# Substitutions in an antibody Fv against a DUF427 protein

The target was the DUF427 domain-containing protein from Nonomuraea terrae.

Target sequence: MKAVAGETVVAEAANEAVVMMEGNVYFPPDSVVAGVLRDSATPYTCPWKGRAQYHDVLVGETVLNDGAWSYPDVNKSAAARVGRDFSGYVAFDGRQVRIEV

Starting Fv, with each chain numbered sequentially: VH: DVQLQESGPSLVKPSQTLSLTCSVTGDSKRIDSVSWIRKFPGNRLEYMGYVFIKGFTFYNPSLKSRISITRDTSKNQYYLDLNSVTTEDTATYYCANGFLEYWGQGTLVTVSA VL: DIVLTQSPATLSVTPGNSVSLSCRASQSIYDDLHWYQQKSHESPRLLIKAASTRVSGIPSRFSGSGSGTDFTLSINSVETEDFGMYFCQQWDYGLATFGGGTKLEIK

Modelled complex:
Amino acid sequence: MKAVAGETVVAEAANEAVVMMEGNVYFPPDSVVAGVLRDSATPYTCPWKGRAQYHDVLVGETVLNDGAWSYPDVNKSAAARVGRDFSGYVAFDGRQVRIEV
Amino acid sequence: DVQLQESGPSLVKPSQTLSLTCSVTGDSKRIDSVSWIRKFPGNRLEYMGYVFIKGFTFYNPSLKSRISITRDTSKNQYYLDLNSVTTEDTATYYCANGFLEYWGQGTLVTVSA
Amino acid sequence: DIVLTQSPATLSVTPGNSVSLSCRASQSIYDDLHWYQQKSHESPRLLIKAASTRVSGIPSRFSGSGSGTDFTLSINSVETEDFGMYFCQQWDYGLATFGGGTKLEIK
Repeated sequence: MKAVAGETVVAEAANEAVVMMEGNVYFPPDSVVAGVLRDSATPYTCPWKGRAQYHDVLVGETVLNDGAWSYPDVNKSAAARVGRDFSGYVAFDGRQVRIEV
Repeated sequence: DVQLQESGPSLVKPSQTLSLTCSVTGDSKRIDSVSWIRKFPGNRLEYMGYVFIKGFTFYNPSLKSRISITRDTSKNQYYLDLNSVTTEDTATYYCANGFLEYWGQGTLVTVSA
Repeated sequence: DIVLTQSPATLSVTPGNSVSLSCRASQSIYDDLHWYQQKSHESPRLLIKAASTRVSGIPSRFSGSGSGTDFTLSINSVETEDFGMYFCQQWDYGLATFGGGTKLEIK
């Protein structure tokens, strides 16, 4: 699977390496292109996954505001439910970043 | 200090759309999402769905074909639309934050011919 | 789907006595269990989150325990203001699911 911002691949992982939740693809942190994410101050806490960290996606001079998010410390109940700890995995806003198989 | 307040009609005819507004006042920065919940006669609670301030939504699958939850962040207002209502939609409707920690006072909506 | 079953449906108690309310999940939900109080003509009030964490401002006579499938809300020395409905709730992903409630009433 690839996450593509315009024509730039910003993350790529094998299908079995990603986690699928609520219509979003969560990429392992080491599958995200270095330097493409910048932390955003946008607040969000998911009731079941825990506190989210929004990221801007940086592609050349283009900034996709809040184009991605991750959960730095996934709640224990969430990790147990999904069957793996997806802390630090990165999902992309499908309105700004395209997912390609 | 955060306050949520529901507003809208108390009486809706069958087959119409039920439309409610949740107004958020006070320390609105503490509200990043709004949920809608209803309580039927007989004390059964049903979660309807939420909208996050960035526009993402989740809907209860039992309502998915009939429900829309939207927001206007410039007004700190959140909206519930429930299409094609029947008398079984008669309930007290609440808005709450995404953790269901801060609740509005609720508004009774009766669906009657 | 995860079902929360609360028991008893009604619990009669004399003020000053202690009670325990039960919530059972149809499968393990770890500590993802939350307790609410709803008095007549009021909105629900969150008491306990994550099985055992009392919310700020909730009296210390309320406590939660349990994990996995069996959860308990305990009220030590019930006061007259405590009568009303009690609900448990958990998150099935983005879906909040509620138990059927326990009515706490004066004996």

All structures and binding effects described here were computed predictions, not measurements.

## Histidine in place of light-chain Tyr93

Tyr93, in CDR-L3, lay against target Trp48 and Arg81 and hydrogen-bonded to Trp48 through its backbone. The calculation strongly disfavored histidine here. The mutant could not be placed reliably on the target, perhaps because the smaller, more polar ring covered those side chains poorly.

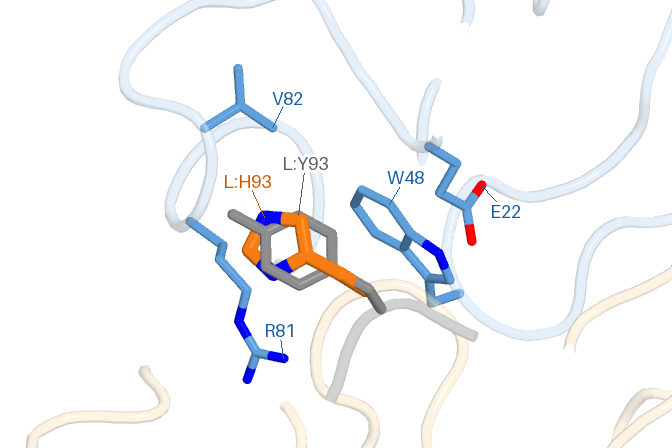
Histidine in place of light-chain Tyr93 near target Trp48 and Arg81, with the old side chain gray, the new one orange and target residues blue. Throughout, dashed lines are the polar contacts of just the one model drawn; the text goes by what most predictions agree on, which may be fewer bonds.

## Phenylalanine in place of heavy-chain Ser33

Ser33, in CDR-H1, had no lasting contact with the target. Phenylalanine was heavily disfavored by the calculation, and no dependable binding mode emerged. A bulky ring may have crowded the neighboring residues that did reach the target.

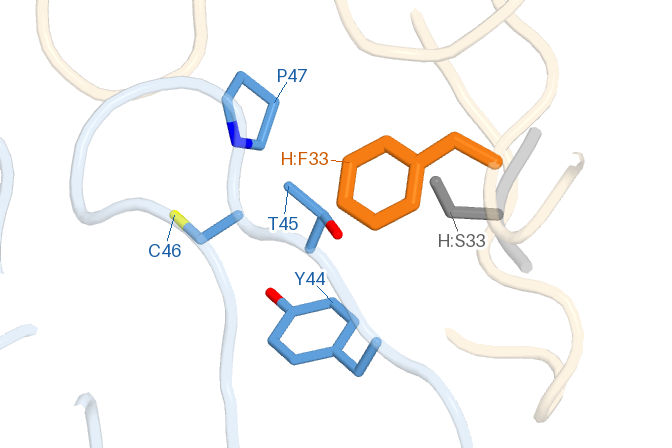
Phenylalanine in place of heavy-chain Ser33, with target Tyr44 through Pro47.

## Proline in place of light-chain Asp31 and asparagine in place of light-chain Asp32

In CDR-L1, Asp31 grazed target Ser77, while Asp32 formed a salt bridge with Arg81 in the same helical region. The pair was strongly disfavored, leaving the modelled complex uncertain. Asparagine removed the charge facing Arg81 and proline could have distorted the loop, but their effects could not be separated.

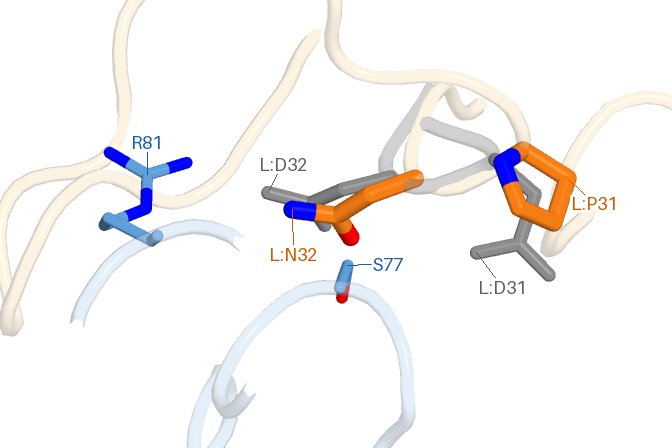
Proline and asparagine in place of light-chain Asp31 and Asp32, overlaid on the incumbent's pose beside target Ser77 and Arg81.

## Threonine in place of heavy-chain Phe56

Phe56, in CDR-H2, rested against target Arg95. The calculation disfavored the mutant. Threonine made no persistent contact, suggesting that it was too short to reach the target from this position.

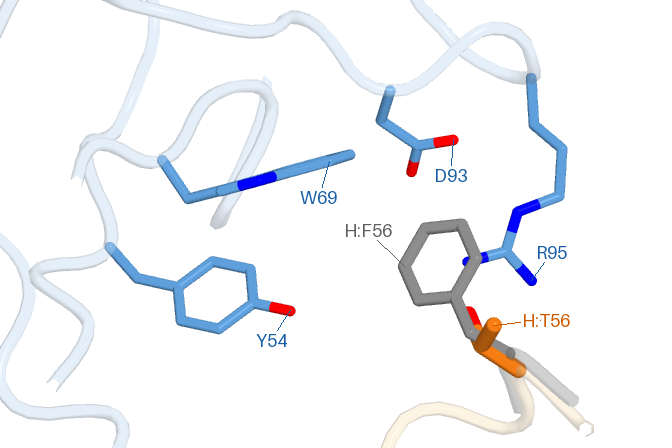
Threonine in place of heavy-chain Phe56, with target Tyr54, Trp69 and Arg95.

## Leucine in place of heavy-chain Tyr50

Tyr50, in CDR-H2, only brushed target Tyr44. Leucine was disfavored by a wide margin and gave no trustworthy placement. So light a contact did not explain the loss, though the ring may have supported the surrounding binding loops.

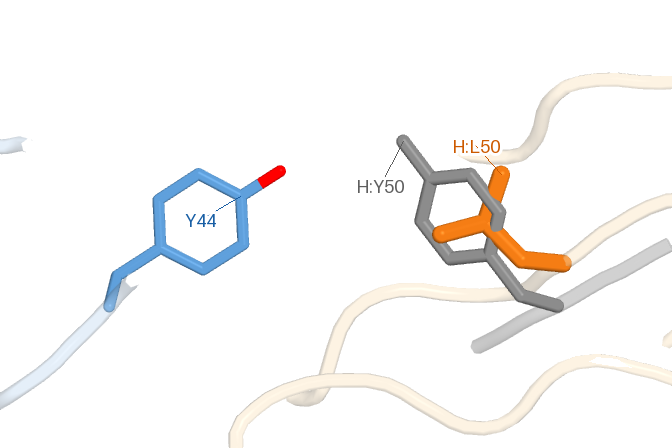
Leucine in place of heavy-chain Tyr50, opposite target Tyr44.

## Arginine in place of heavy-chain Phe99

Phe99, in CDR-H3, sat against Thr45 and Pro47 in a target loop. The calculation strongly favored arginine, and this mutant replaced the starting design as the incumbent. Arg99 kept both contacts and added a hydrogen bond to the Thr45 backbone. Its aliphatic stem probably supplied the packing while its polar tip engaged a group that phenylalanine could not bond to.

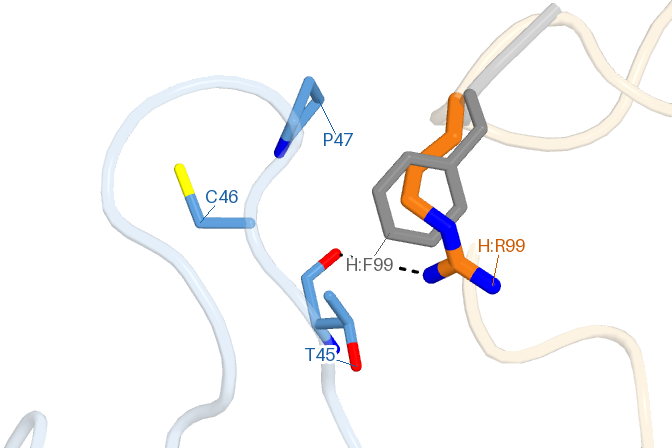
Arginine in place of heavy-chain Phe99, beside target Thr45 and Pro47.

## Serine in place of light-chain Tyr30

Tyr30, in CDR-L1, leaned on target Ser77 in the incumbent. Serine was favored by the calculation and was carried forward alongside heavy-chain Arg99. It still touched Ser77, and light-chain Asp31 gained a salt bridge with target Lys76, although light-chain Asp92 lost its bridge with Arg81. A smaller side chain may have let the loop settle better against the helix.

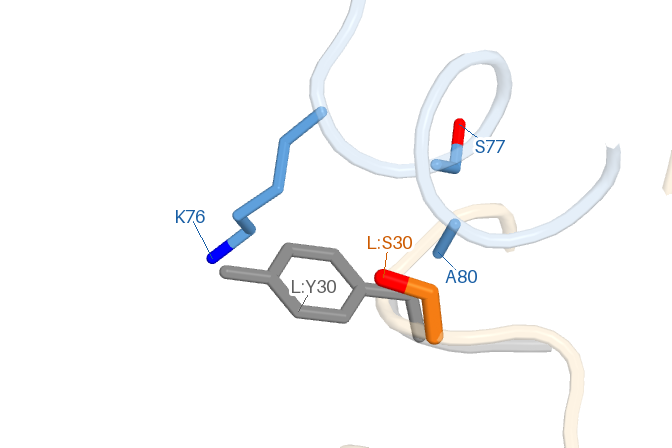
Serine in place of light-chain Tyr30, with target Lys76, Ser77 and Ala80.

## Arginine in place of light-chain Gly94

Gly94, in CDR-L3, made only glancing contact with target Glu22 and Trp48. The calculation had no real preference, so the incumbent stayed.

Arg94 packed and formed a salt bridge with Glu22. Heavy-chain Asp32 reached target Pro43, and heavy-chain Tyr50 hydrogen-bonded to Tyr44. However, heavy-chain Arg99 lost its bond to Thr45 and light-chain Tyr93 lost contact with Glu22, so gains and losses may have cancelled.

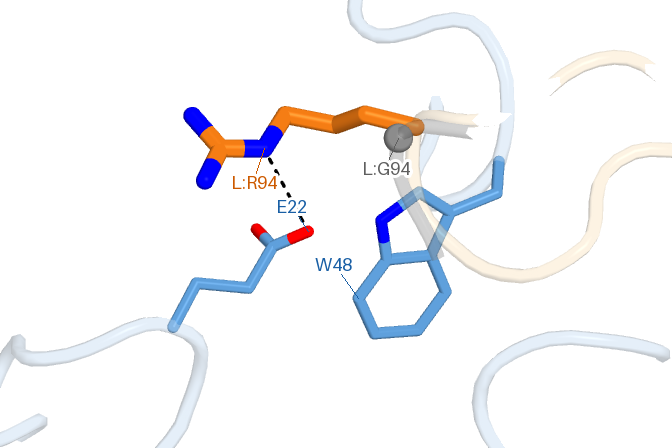
Arginine in place of light-chain Gly94, near target Glu22 and Trp48.

## Lysine in place of heavy-chain Arg99

Arg99 packed against target Thr45 and Pro47 and hydrogen-bonded to the Thr45 backbone. Lysine was disfavored. It retained only the Thr45 packing, although the salt bridge between light-chain Asp92 and target Arg81 returned. Positive charge alone was apparently insufficient, and lysine may have brought a charge near the loop without a hydrogen bond to compensate.

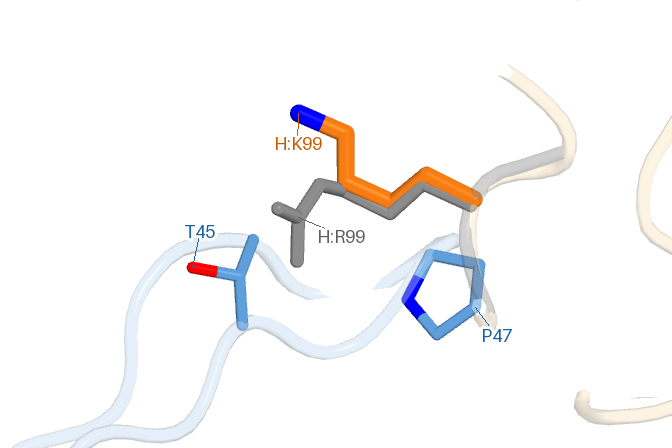
Lysine in place of heavy-chain Arg99, with target Thr45 and Pro47.

## Isoleucine in place of heavy-chain Asp32 and tyrosine in place of light-chain Trp91

Heavy-chain Asp32, in CDR-H1, touched target Tyr44 and hydrogen-bonded to the Thr45 backbone. Light-chain Trp91, in CDR-L3, covered Pro47 and Trp48, and its backbone bonded to Arg81. The calculation came out strongly against the pair and found no convincing arrangement of the complex. Losing either the polar anchor or the broad indole surface could have been responsible.

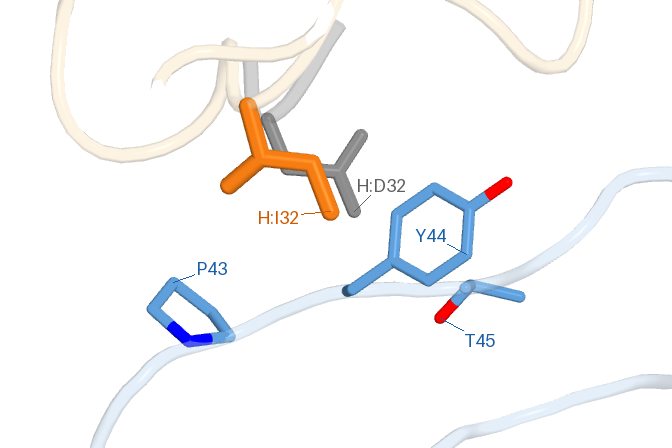
Isoleucine in place of heavy-chain Asp32, overlaid on the incumbent's pose near target Pro43, Tyr44 and Thr45.

## Valine in place of light-chain Ser30 and arginine in place of light-chain Asp32

Ser30 contacted target Ser77, and Asp32 was paired with target Arg81. Together the substitutions were heavily disfavored, and the Fv's position became uncertain. Putting a positive charge opposite Arg81 was a plausible cause, but valine's contribution was not isolated.

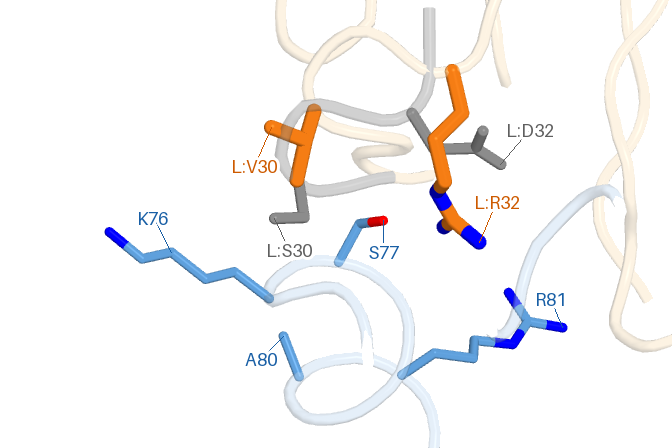
Valine and arginine in place of light-chain Ser30 and Asp32, with target Lys76, Ser77 and Arg81.

## Leucine in place of light-chain Gln90

Gln90, in CDR-L3, had hydrogen-bonded to target Arg81 in the starting design but only skimmed it in the incumbent. Leucine was neither favored nor disfavored and was not kept. It touched Arg81 just as lightly, while light-chain Asp92 regained its salt bridge there. The glutamine amide seemed dispensable in this background.

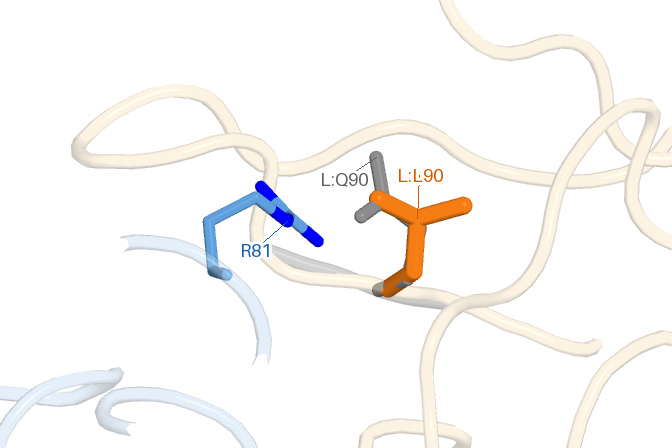
Leucine in place of light-chain Gln90, near target Arg81.

## Leucine in place of heavy-chain Phe52 and arginine in place of light-chain Gly94

Phe52, in CDR-H2, lay against target Tyr44 and the strand residue Tyr54, while Gly94 was marginally in contact with Glu22 and Trp48. The calculation rated the mutant about level with the incumbent, which was retained.

Leu52 kept Tyr44 but lost Tyr54. Arg94 again packed and paired with Glu22, and light-chain Tyr93 again lost that contact. Since Arg94 alone had also been neutral, leucine appeared tolerable, at least in this combination.

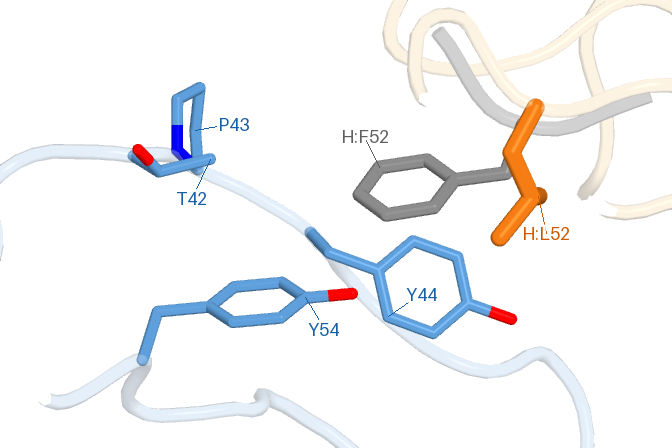
Leucine in place of heavy-chain Phe52, with target Tyr44 and Tyr54.

## Lysine in place of heavy-chain Phe56

Phe56 still rested on target Arg95. With lysine the predicted binding was essentially unchanged, and phenylalanine stayed. Lys56 gave up Arg95 and just reached target Asn24 and Trp69. Given the loss with threonine, side-chain length may have mattered more than aromaticity, though these faint contacts did not settle it.

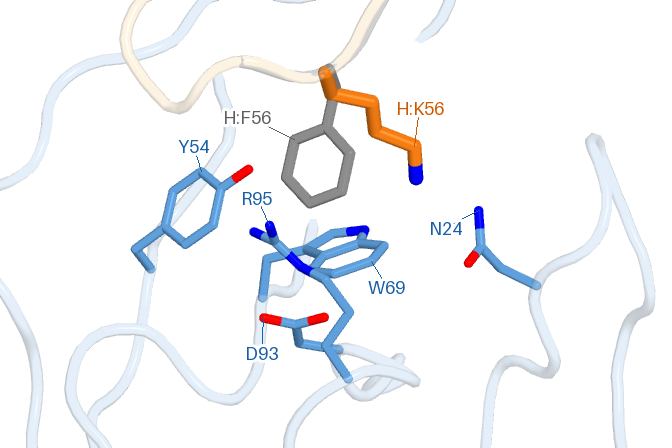
Lysine in place of heavy-chain Phe56, with target Asn24, Trp69 and Arg95.

## Asparagine in place of heavy-chain Ile53 and valine in place of heavy-chain Arg99

Ile53, in CDR-H2, grazed target Pro43, while Arg99 packed against Thr45 and Pro47 and bonded to the Thr45 backbone. The calculation favored the pair, and the mutant became the incumbent.

Asn53 had no regular contact and Val99 touched only Thr45, but other heavy-chain residues gained. Asp32 packed against target Pro43, Tyr50 hydrogen-bonded to target Tyr44, and Lys54 reached target Tyr54. The heavy chain may have seated better overall, with compact, uncharged valine needing no bonding partner. Neither substitution was tested alone, so neither could take the credit.

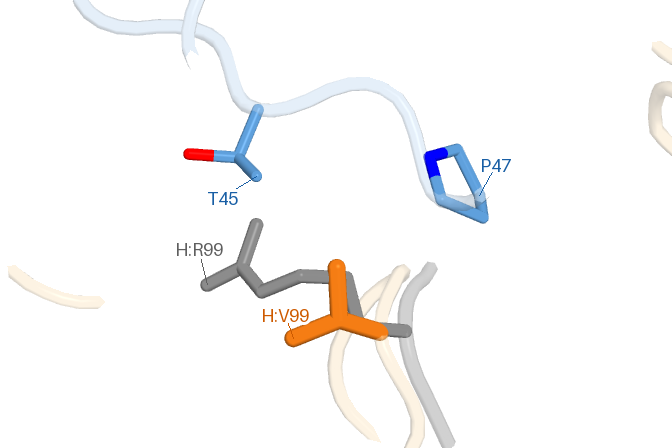
Valine in place of heavy-chain Arg99, beside target Thr45 and Pro47.

## Tyrosine in place of heavy-chain Asp32

Asp32 now packed against target Pro43 and Tyr44 as well as hydrogen-bonding to the Thr45 backbone. Tyrosine was strongly disfavored by the calculation.

The ring kept the packing, but the Thr45 bond disappeared, as did the bond from heavy-chain Tyr50 to Tyr44. Heavy-chain Lys54 gained a backbone hydrogen bond to target Arg95 and Val99 reached Pro47, apparently without making up for the lost polar contacts.

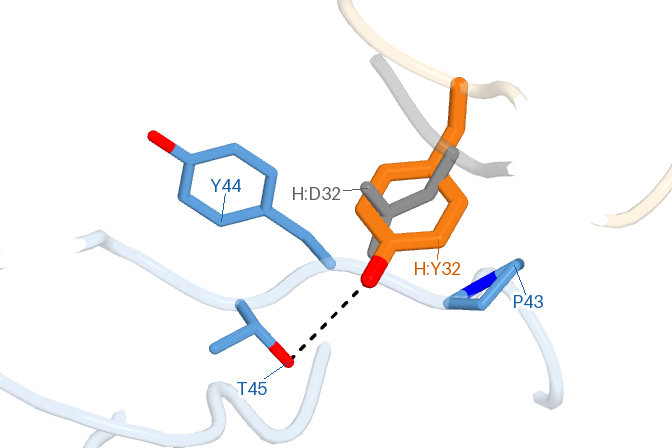
Tyrosine in place of heavy-chain Asp32, with target Pro43, Tyr44 and Thr45.

## Tyrosine in place of light-chain Ser30

Ser30 touched target Ser77, and this substitution restored the starting residue. The calculation disfavored the reversal. Tyr30 reached both Ser77 and Ala80, but light-chain Asp31 no longer packed against target Lys76. As in the earlier comparison, the ring seemed to compromise its neighbor's interaction with the helix.

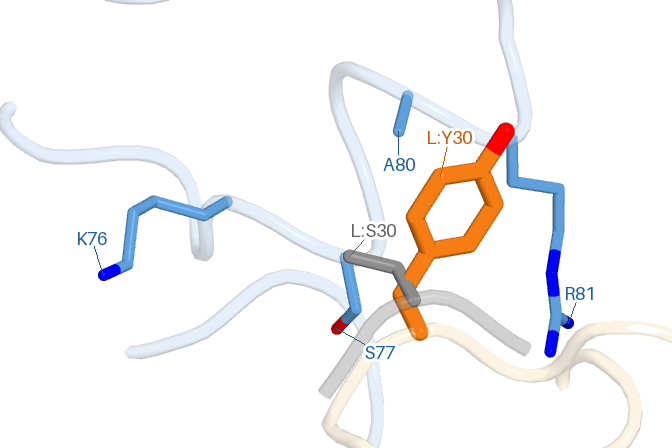
Tyrosine in place of light-chain Ser30, with target Lys76, Ser77 and Ala80.

## Valine in place of heavy-chain Asp32

Asp32 held target Pro43, Tyr44 and the Thr45 backbone. Valine was disfavored by a large margin, and the incumbent stood.

Val32 touched only Tyr44. As with tyrosine, the Thr45 bond and the heavy-chain Tyr50 bond to Tyr44 were lost, while heavy-chain Lys54 and Val99 gained the same contacts with Arg95 and Pro47. Similar losses from a small and a large side chain pointed to the missing carboxylate more than to size.

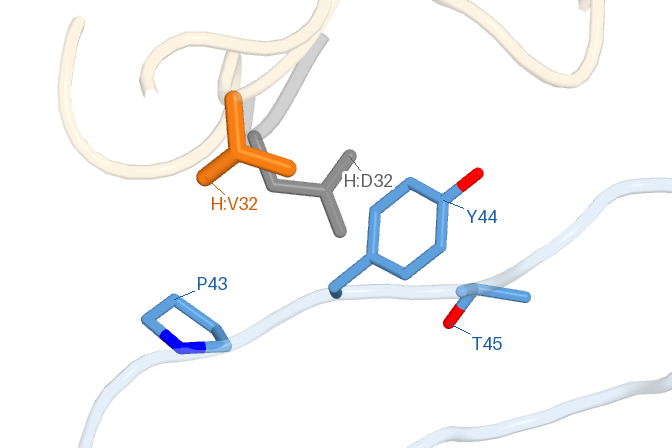
Valine in place of heavy-chain Asp32, near target Pro43, Tyr44 and Thr45.

## The final design

The best design carried asparagine in place of heavy-chain Ile53, valine in place of heavy-chain Phe99 and serine in place of light-chain Tyr30. The calculation strongly favored it over the start and modelled its interface with confidence.

Final Fv: VH: DVQLQESGPSLVKPSQTLSLTCSVTGDSKRIDSVSWIRKFPGNRLEYMGYVFNKGFTFYNPSLKSRISITRDTSKNQYYLDLNSVTTEDTATYYCANGVLEYWGQGTLVTVSA VL: DIVLTQSPATLSVTPGNSVSLSCRASQSISDDLHWYQQKSHESPRLLIKAASTRVSGIPSRFSGSGSGTDFTLSINSVETEDFGMYFCQQWDYGLATFGGGTKLEIK

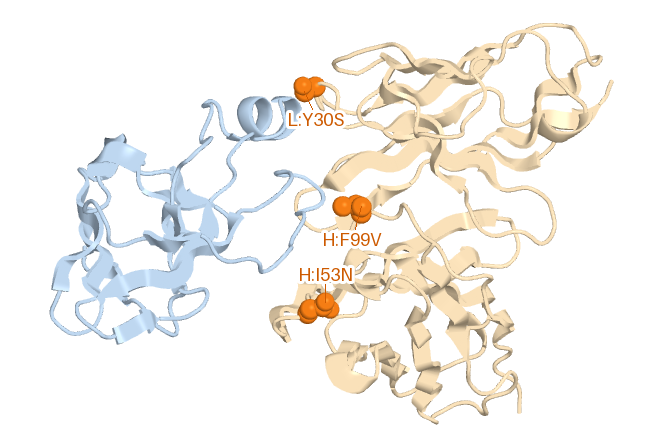
The final complex, with the target pale blue, the Fv pale orange and side chains that differ from the start as orange spheres.

## What the predictions favored against this target

Along the target loop from Pro43 to Trp48, the predictions favored a polar anchor flanked by aromatic residues. Heavy-chain Asp32 bonded to the Thr45 backbone, heavy-chain Tyr50 and Phe52 met Tyr44, and light-chain Trp91 and Tyr93 met Trp48. Heavy-chain position 99 did well with hydrogen-bonding arginine, and better with valine when Asn53 accompanied it.

At the helical patch, they favored a small residue at light-chain position 30, with light-chain Asp31 and Asp32 facing target Lys76 and Arg81. Heavy-chain Lys54 paired with target Asp66 but was never varied, and heavy-chain position 56 appeared to need a long or large side chain.

Substitutions to avoid included tyrosine or valine at heavy-chain 32, phenylalanine at heavy-chain 33, leucine at heavy-chain 50, lysine at heavy-chain 99 and histidine at light-chain 93. Both mutants lacking light-chain Asp32 were also strongly disfavored, though each carried another substitution. An added salt bridge to target Glu22 brought no net predicted gain.